A nanobody against a molybdopterin-binding protein

The nanobody covers a patch of a molybdopterin-binding protein from Coriobacteriia where an acidic loop lies beside a second loop and the strand that follows it. The target chain shown may be one domain of the protein. All structures and outcomes here come from a computed model, and are plausible but untested by experiment.

Target sequence: MIPPVQGAAGQVLHLKGTAYDFGHRIAAIQFSLDEGEHWTTRPTEGTSDYQNVVWTLDFTPPRAGTYRMHVRSVNERGEASPQPALVEFDIR

Starting nanobody: EVKLVESGGGLVQPGGSLRLSCAASGSTDIIVRTGWYRQTPGKQRDLVADIKRDGRTTYGDSVKGRFTISRDNTKNTVYLQMNSLKPEDTAVYYCYGRDDGYVLYWGQGTQVTVSS

Folding the sequences together gives this model.
């Protein structure tokens, strides 16, 4: 279990992680703050079928409180990873 | 500010039923989704069910057909009817709400134990 990311309202938070899909190129990373109802897409660059992709994502929470973000990868065939990663935030 | 208070947990035999309640107070107009997660020790919280402001519902795969979420807007209360309970449903059940600014609110949790 990853501890919640700490931050402040208005602070830009820099997230990073890795993604891999054996036999397929990772084309994008998607994230959702609303339990998967809406996903924001961030394309990935310079990737190949057999490399881990290091992704980065900036998030600026507008208000103090607790937030929960789901992050998933999307491969070149449009297939999203089946189990999104979970990132929690405690924002003052 | 929004406060969420759960009730209705307890001990029940396999095959039995329980009804959980989650009463919301405070600035409830801003809440766009309310529901339940559950957690066993050492594991992630799993979605059980939620209900959106427009009435659409979502259920976790392991509870579909057995659990029903509903809402009484006059009481600002969301209910989880749990039927055909199994030992694997044993967990702490947390009410949660999410507002239109993506902020989450959590209740303190209520224990549900399904055991012979």
């Amino acid at each position: 279990m990853i501890p919640p990311v700490q931050g402040a309202a208005g602070q830009v938070l820099h997230l990073k992680g890795t993604a891999y899909d054996f036999g397929h190129r990772i084309a994008a990373i998607q994230f959702s703050l609303d339990e998967g109802e809406h996903w924001t897409t961030r394309p990935t660059e310079g990737t190949s079928d057999y490399q881990n992709v290091v992704w980065t994502l900036d998030f600026t929470p507008p208000r103090a409180g607790t937030y929960r973000m789901h992050v998933r990868s999307v491969n070149e065939r449009g297939e999203a990873s089946p189990q999104p990663a979970l990132v929690e935030f405690d924002i003052r | 500010e929004v406060k969420l208070v759960e009730s209705g947990g307890g001990l029940v035999q396999p095959g039995g039923s329980l009804r959980l309640s989650c009463a919301a107070s405070g600035s409830t107009d801003i809440i766009v989704r309310t529901g339940w997660y559950r957690q066993t020790p050492g594991k992630q919280r799993d979605l059980v069910a939620d209900i959106k402001r427009d009435g659409r519902t979502t259920y976790g795969d392991s509870v579909k057909g057995r659990f029903t979420i509903s809402r009484d807007n006059t009481k600002n209360t969301v209910y989880l009817q749990m039927n055909s309970l199994k030992p694997e449903d044993t967990a702490v059940y947390y009410c949660y709400g999410r507002d239109d600014g993506y902020v989450l609110y959590w209740g303190q949790g209520t224990q549900v134990t399904v055991s012979s």

Numbering runs sequentially along each chain, with no antibody scheme. The target's acidic loop holds Leu33, Asp34, Glu35 and Glu37, its second loop runs from Pro62 to Ala64, and its strand from Gly65 to Arg68. Every swap is in the binder, and each mutant is compared with the baseline, the best design so far.

The mutant Lys52→Tyr/Val103→Ile is predicted to bind more weakly than the starting design. In CDR2, tyrosine keeps touching target Glu37 but replaces a salt bridge with a hydrogen bond. In CDR3, isoleucine rests on target Gly65 and Tyr67 as valine did. Either the lost charge or the added bulk could be responsible.

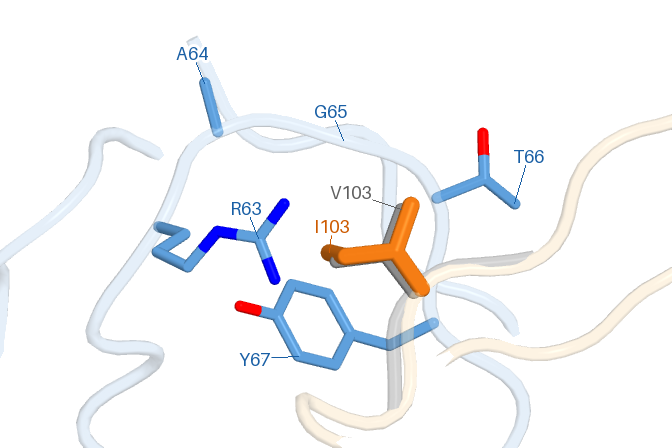
Val103→Ile beside target Arg63 to Tyr67, with the old side chain gray, the new one orange and the target blue. These views use one predicted model apiece and draw its polar contacts as dashes; the text follows the consensus of the predictions, so the two can differ.

Arg56→Gly/Gly101→Leu is predicted to be harmful. Leucine in CDR3 gains contact with target Pro62 and Arg63, but glycine in CDR2 gives up a salt bridge to target Glu37. Binder Arg33 also loses target Glu35, and binder Tyr37 shifts its hydrogen bond from target Arg68 to Glu35. The new packing apparently cannot offset these losses.

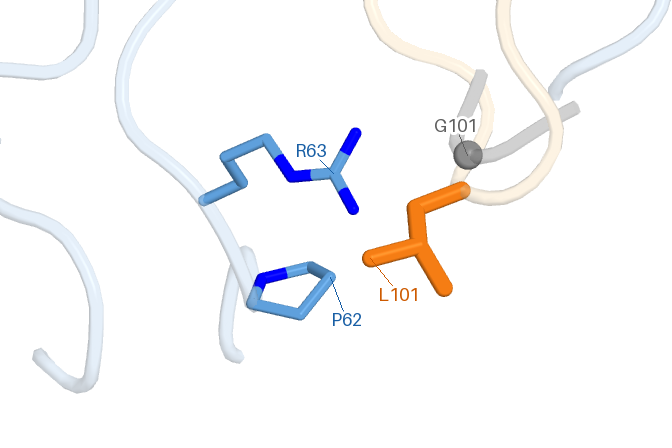
Gly101→Leu with target Pro62 and Arg63.

With Tyr96→Phe/Arg98→Tyr, both in CDR3, predicted binding is far weaker. The model cannot place this mutant reliably. Tyr96 only grazed target Glu35, whereas Arg98 lay against target Asp34 and Glu35 and formed a salt bridge with the latter, making the arginine the likelier loss.

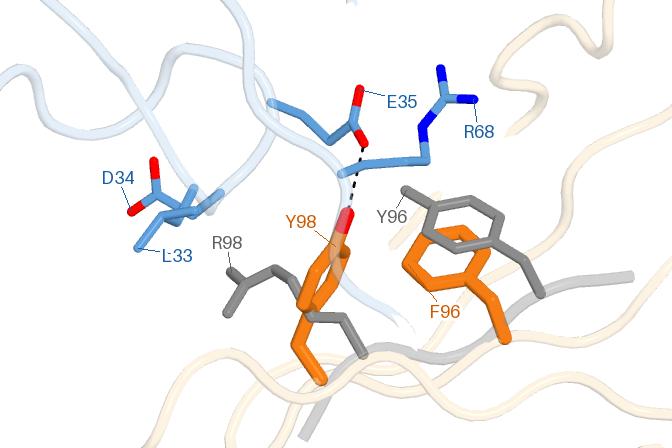
Tyr96→Phe and Arg98→Tyr near target Leu33, Asp34, Glu35 and Arg68.

Tyr102→Met/Tyr105→Lys is also predicted to bind far more weakly, and its position on the target is uncertain. The ring of Tyr102 in CDR3 sat against target Leu33, Asp34 and Tyr67, a surface that flexible methionine may fill poorly. Lys105 could also bring an unfavorable positive charge near target Arg63.

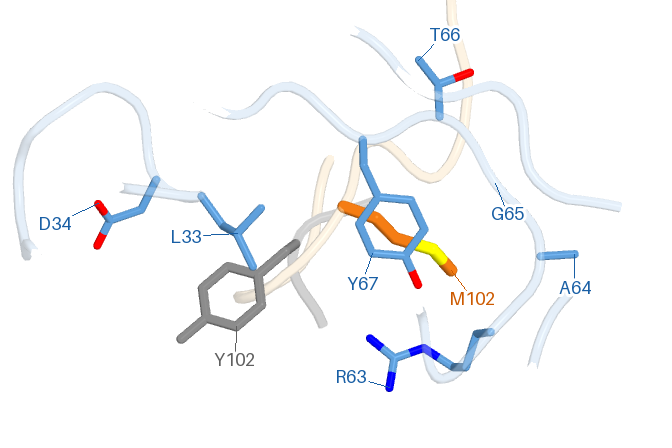
Tyr102→Met with target Leu33, Asp34 and Arg63 to Tyr67.

The pair Arg33→Gly/Asp99→Trp is predicted to be very harmful. No dependable complex emerges. Arg33 in CDR1 formed salt bridges with target Glu35 and Glu37, and Asp99 in CDR3 with target Arg63, so the swaps remove complementary charges from both target loops at once.

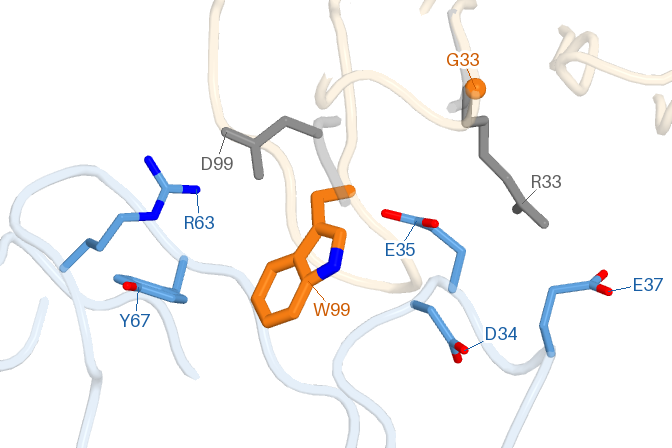
Arg33→Gly and Asp99→Trp, laid onto the baseline's pose, near target Glu35, Glu37 and Arg63.

For Arg98→Lys/Leu104→Pro, the prediction is much weaker binding, with no settled placement. Leu104 in CDR3 paired its backbone with target Thr66 and touched target Arg68. Proline has no amide hydrogen and may disrupt that pairing. Lysine keeps the charge at 98 but lacks arginine's broad, flat tip, which could also matter.

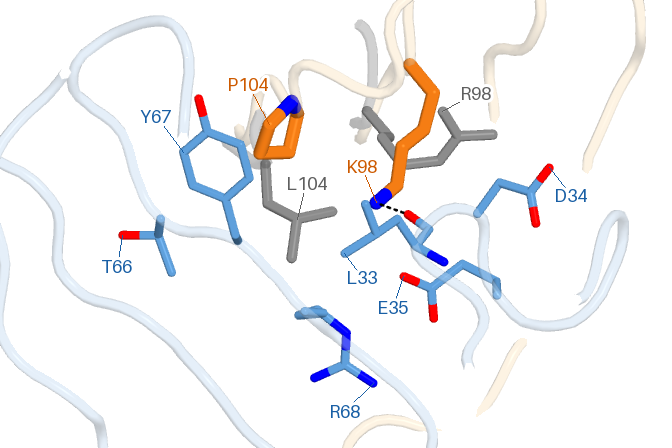
Arg98→Lys and Leu104→Pro with target Leu33 to Glu35 and Thr66 to Arg68.

Gly101→Asp/Leu104→Thr is predicted to bind more tightly and becomes the baseline. Where glycine hardly reached the target, aspartate touches Pro62 and forms a salt bridge with Arg63. Threonine, which suits extended backbones, keeps the pairing with target Thr66 and the contact with Arg68. Binder Tyr105 gains a hydrogen bond to target Arg63, while binder Tyr37 loses its bond to Arg68. The new charge pair is a plausible source of the gain.

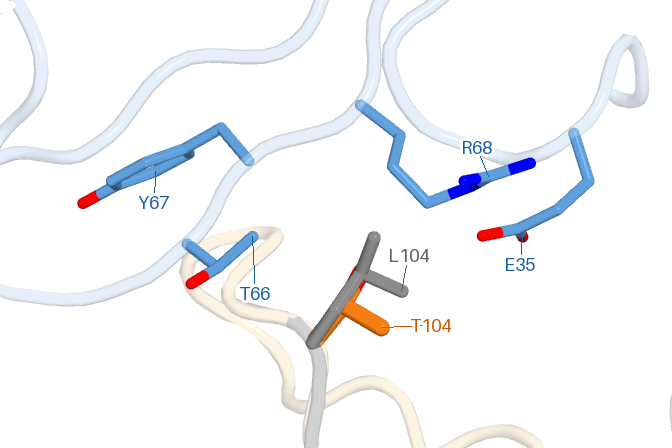
Leu104→Thr beside target Glu35, Thr66, Tyr67 and Arg68.

Ile30→Pro/Tyr102→Asp is predicted to be strongly harmful, and the model finds no convincing arrangement. Ile30 in CDR1 only brushed target Arg63, though proline might reshape its loop. Aspartate at 102 removes the ring from target Leu33 and Tyr67 and would put a negative charge near target Asp34.

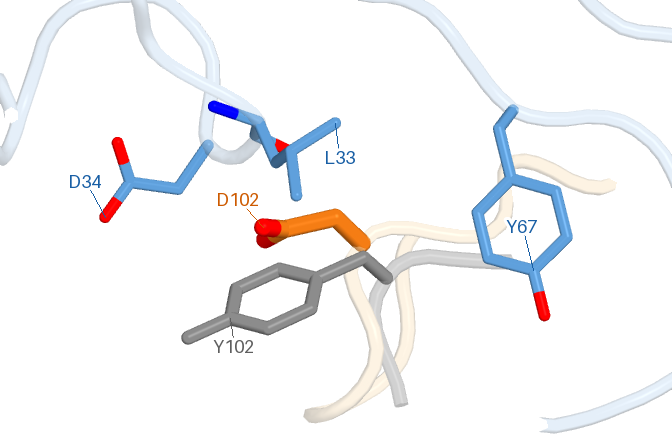
Tyr102→Asp, laid onto the baseline's pose, with target Leu33, Asp34 and Tyr67.

Much weaker binding is predicted for Arg98→Tyr/Asp101→Trp. It too lacks a reliable placement. Two bulky, neutral rings replace the residues that formed salt bridges with target Glu35 and Arg63, probably spoiling both charge matching and fit.

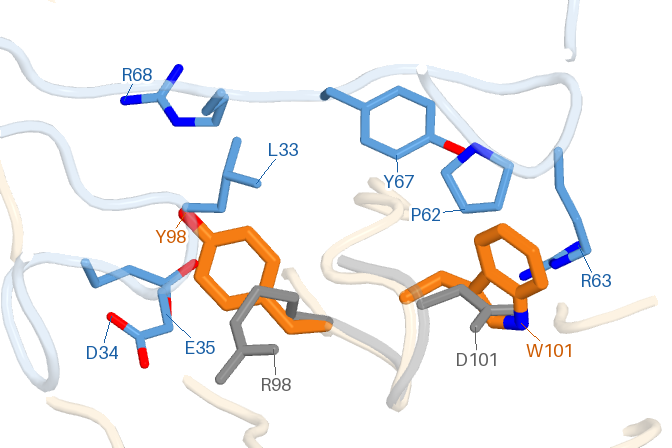
Arg98→Tyr and Asp101→Trp, laid onto the baseline's pose, near target Asp34, Glu35, Pro62 and Arg63.

Thr28→Ile/Thr58→Lys is predicted to be helpful, and both swaps are carried forward. Position 28 in CDR1 makes no lasting contact either way, and Lys58 in CDR2 only just reaches target Glu35. Binder Tyr96 now touches and hydrogen-bonds to that glutamate, and binder Val103 meets target Arg63. The swaps' own contacts explain little, so the effect may be indirect.

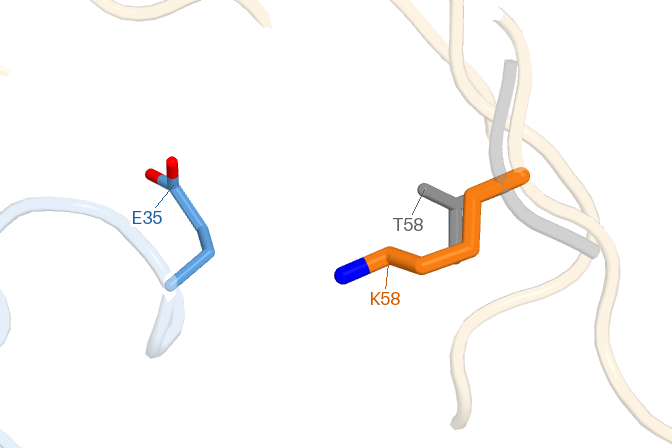
Thr58→Lys with target Glu35.

The mutant Arg33→Lys/Tyr96→Arg is predicted to bind more tightly and takes over as the baseline. Lys33 packs less on target Glu35 but retains the salt bridges to it and Glu37. Arg96 trades a hydrogen bond to Glu35 for a salt bridge, at the price of lying near positive target Arg68. Binder Val103 leaves target Arg63, and binder Thr104 loses an extra hydrogen bond to target Thr66 while keeping the backbone pairing. More positive charge around Glu35 may contribute.

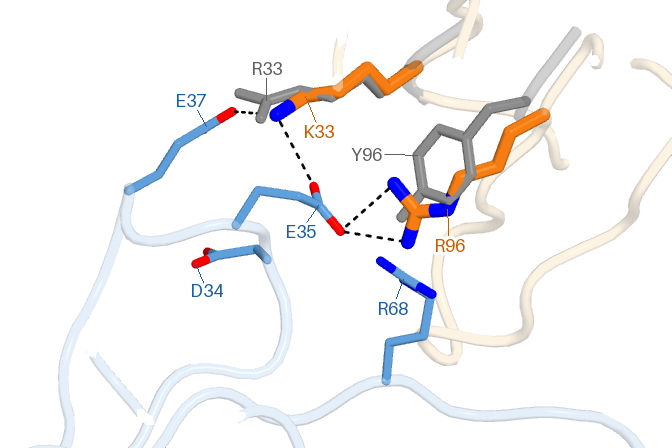
Arg33→Lys and Tyr96→Arg with target Asp34, Glu35, Glu37 and Arg68.

Lys33→His/Thr104→Gln is predicted to do substantial harm. Histidine, shorter and mostly neutral, touches target Glu35 but forms neither of lysine's salt bridges. Glutamine keeps the backbone pairing and adds contact with target Tyr67, and binder Arg56 regains a salt bridge to target Glu37. The missing charge at 33 is therefore the likelier cause.

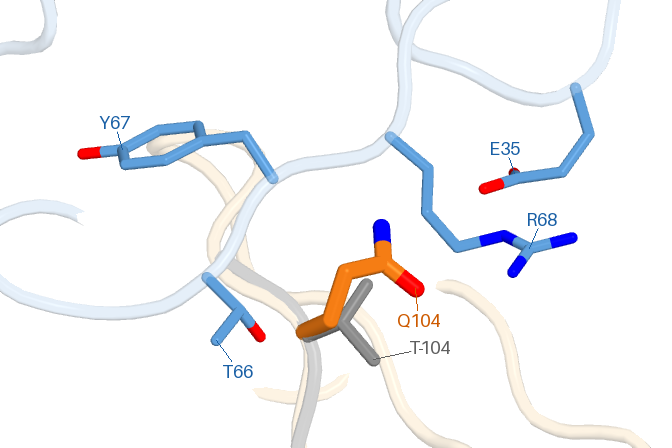
Thr104→Gln with target Glu35, Thr66, Tyr67 and Arg68.

Ile30→Glu/Tyr102→Trp is predicted to be harmless but no better, so the baseline stays. Glu30 makes no steady contact. Tryptophan still rests on target Leu33 and Tyr67, exchanging Asp34 for Pro62. Set beside the methionine and aspartate mutants, this suggests that the site prefers an aromatic ring.

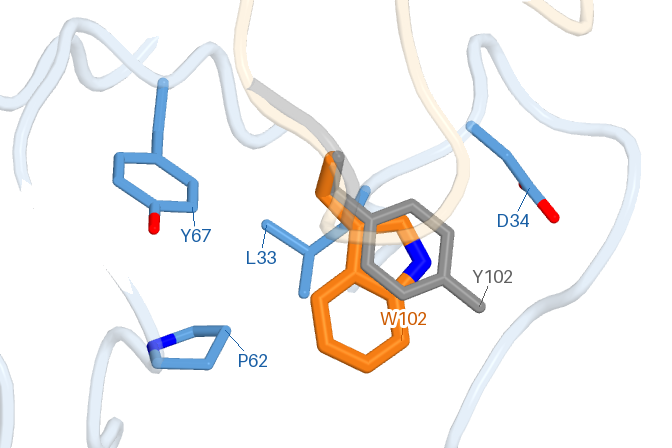
Tyr102→Trp among target Leu33, Asp34, Pro62 and Tyr67.

Arg96→Glu/Asp101→Gln is predicted to bind far more weakly. Glu96 faces target Glu35 with a like charge, and neutral Gln101 touches target Pro62 and Arg63 without a salt bridge. Binder Arg98 also stops packing on target Asp34 and Glu35 and moves near target Arg68. Repulsion and two lost charge pairs probably combine.

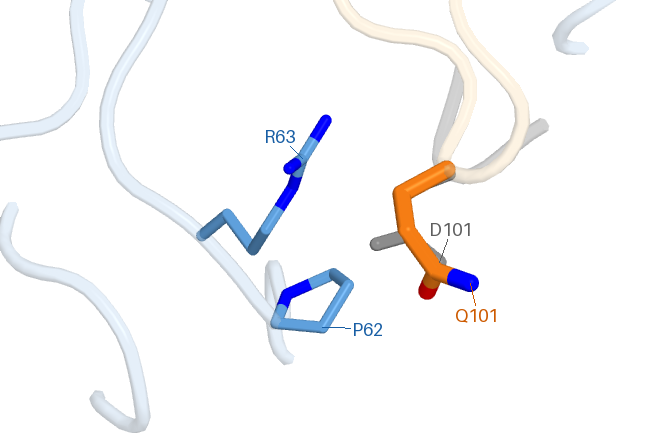
Asp101→Gln with target Pro62 and Arg63.

Predicted binding is much weaker for Lys58→Leu/Tyr105→Gly. Leucine gives up a marginal contact with target Glu35, and glycine removes the hydrogen bond to target Arg63. Binder Trp106 also leaves target Arg68. These losses look modest for so large an effect, and glycine may additionally loosen CDR3.

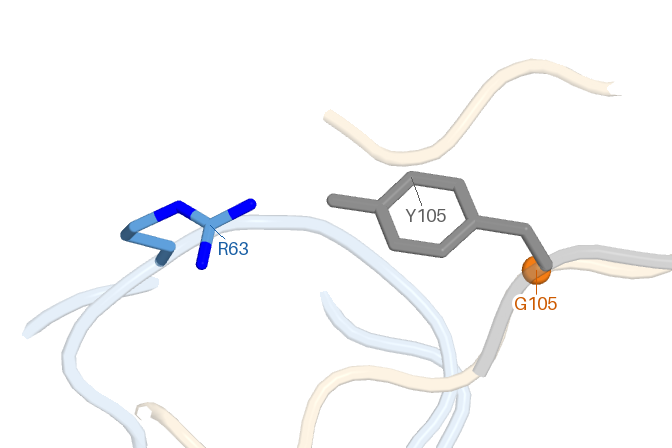
Tyr105→Gly with target Arg63.

Lys52→Ser/Arg96→Tyr is predicted to leave binding about unchanged and is not kept. Serine loses target Glu37, but binder Arg56 forms a salt bridge there instead. Tyr96 returns to hydrogen bonding with target Glu35, which also gains contacts from binder Lys33 and Lys58. Neighbors seem able to compensate, so neither Lys52 nor Arg96 appears essential.

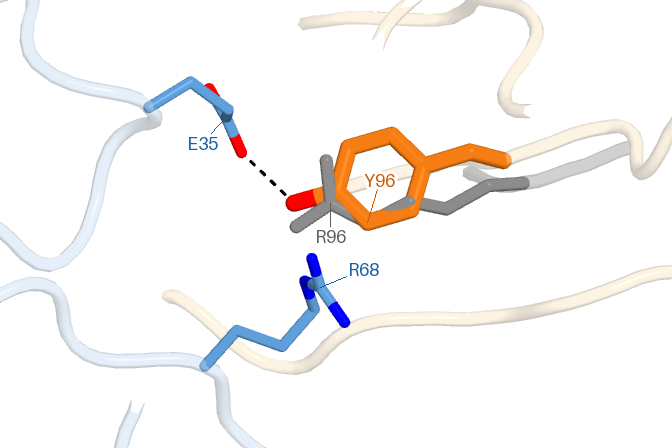
Arg96→Tyr with target Glu35 and Arg68.

The best design overall carries Thr28→Ile/Arg33→Lys/Thr58→Lys/Tyr96→Arg/Gly101→Asp/Leu104→Thr. It is predicted to bind far more tightly than the start, with a confidently modelled interface.

Final nanobody: EVKLVESGGGLVQPGGSLRLSCAASGSIDIIVKTGWYRQTPGKQRDLVADIKRDGRTKYGDSVKGRFTISRDNTKNTVYLQMNSLKPEDTAVYYCRGRDDDYVTYWGQGTQVTVSS

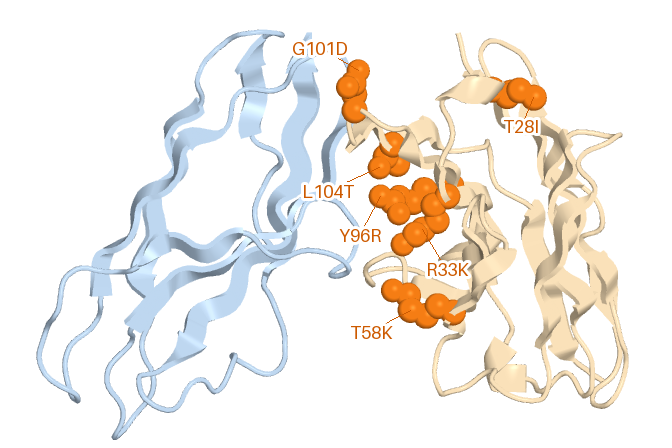
The final complex, with the target pale blue, the binder pale orange and the changed side chains as orange spheres.

The predictions favor a binder that matches charge on both target loops, although the paired swaps leave each residue's share uncertain. Target Glu35 and Glu37 call for lysine or arginine at binder position 33 and arginine at 98, supported by arginine or tyrosine at 96 and a positive side chain at 52 or 56. Target Arg63 is best met by aspartates at 99 and 101 and tyrosine at 105. Between the loops, an aromatic ring at 102 covers target Leu33 and Tyr67, with Val103 alongside. Position 104 needs to keep its backbone paired with target Thr66, as threonine does. The changes to avoid are acids facing the acidic loop, neutral replacements at 33, 98 or 99, loss of the ring at 102 or 105, and proline at 104.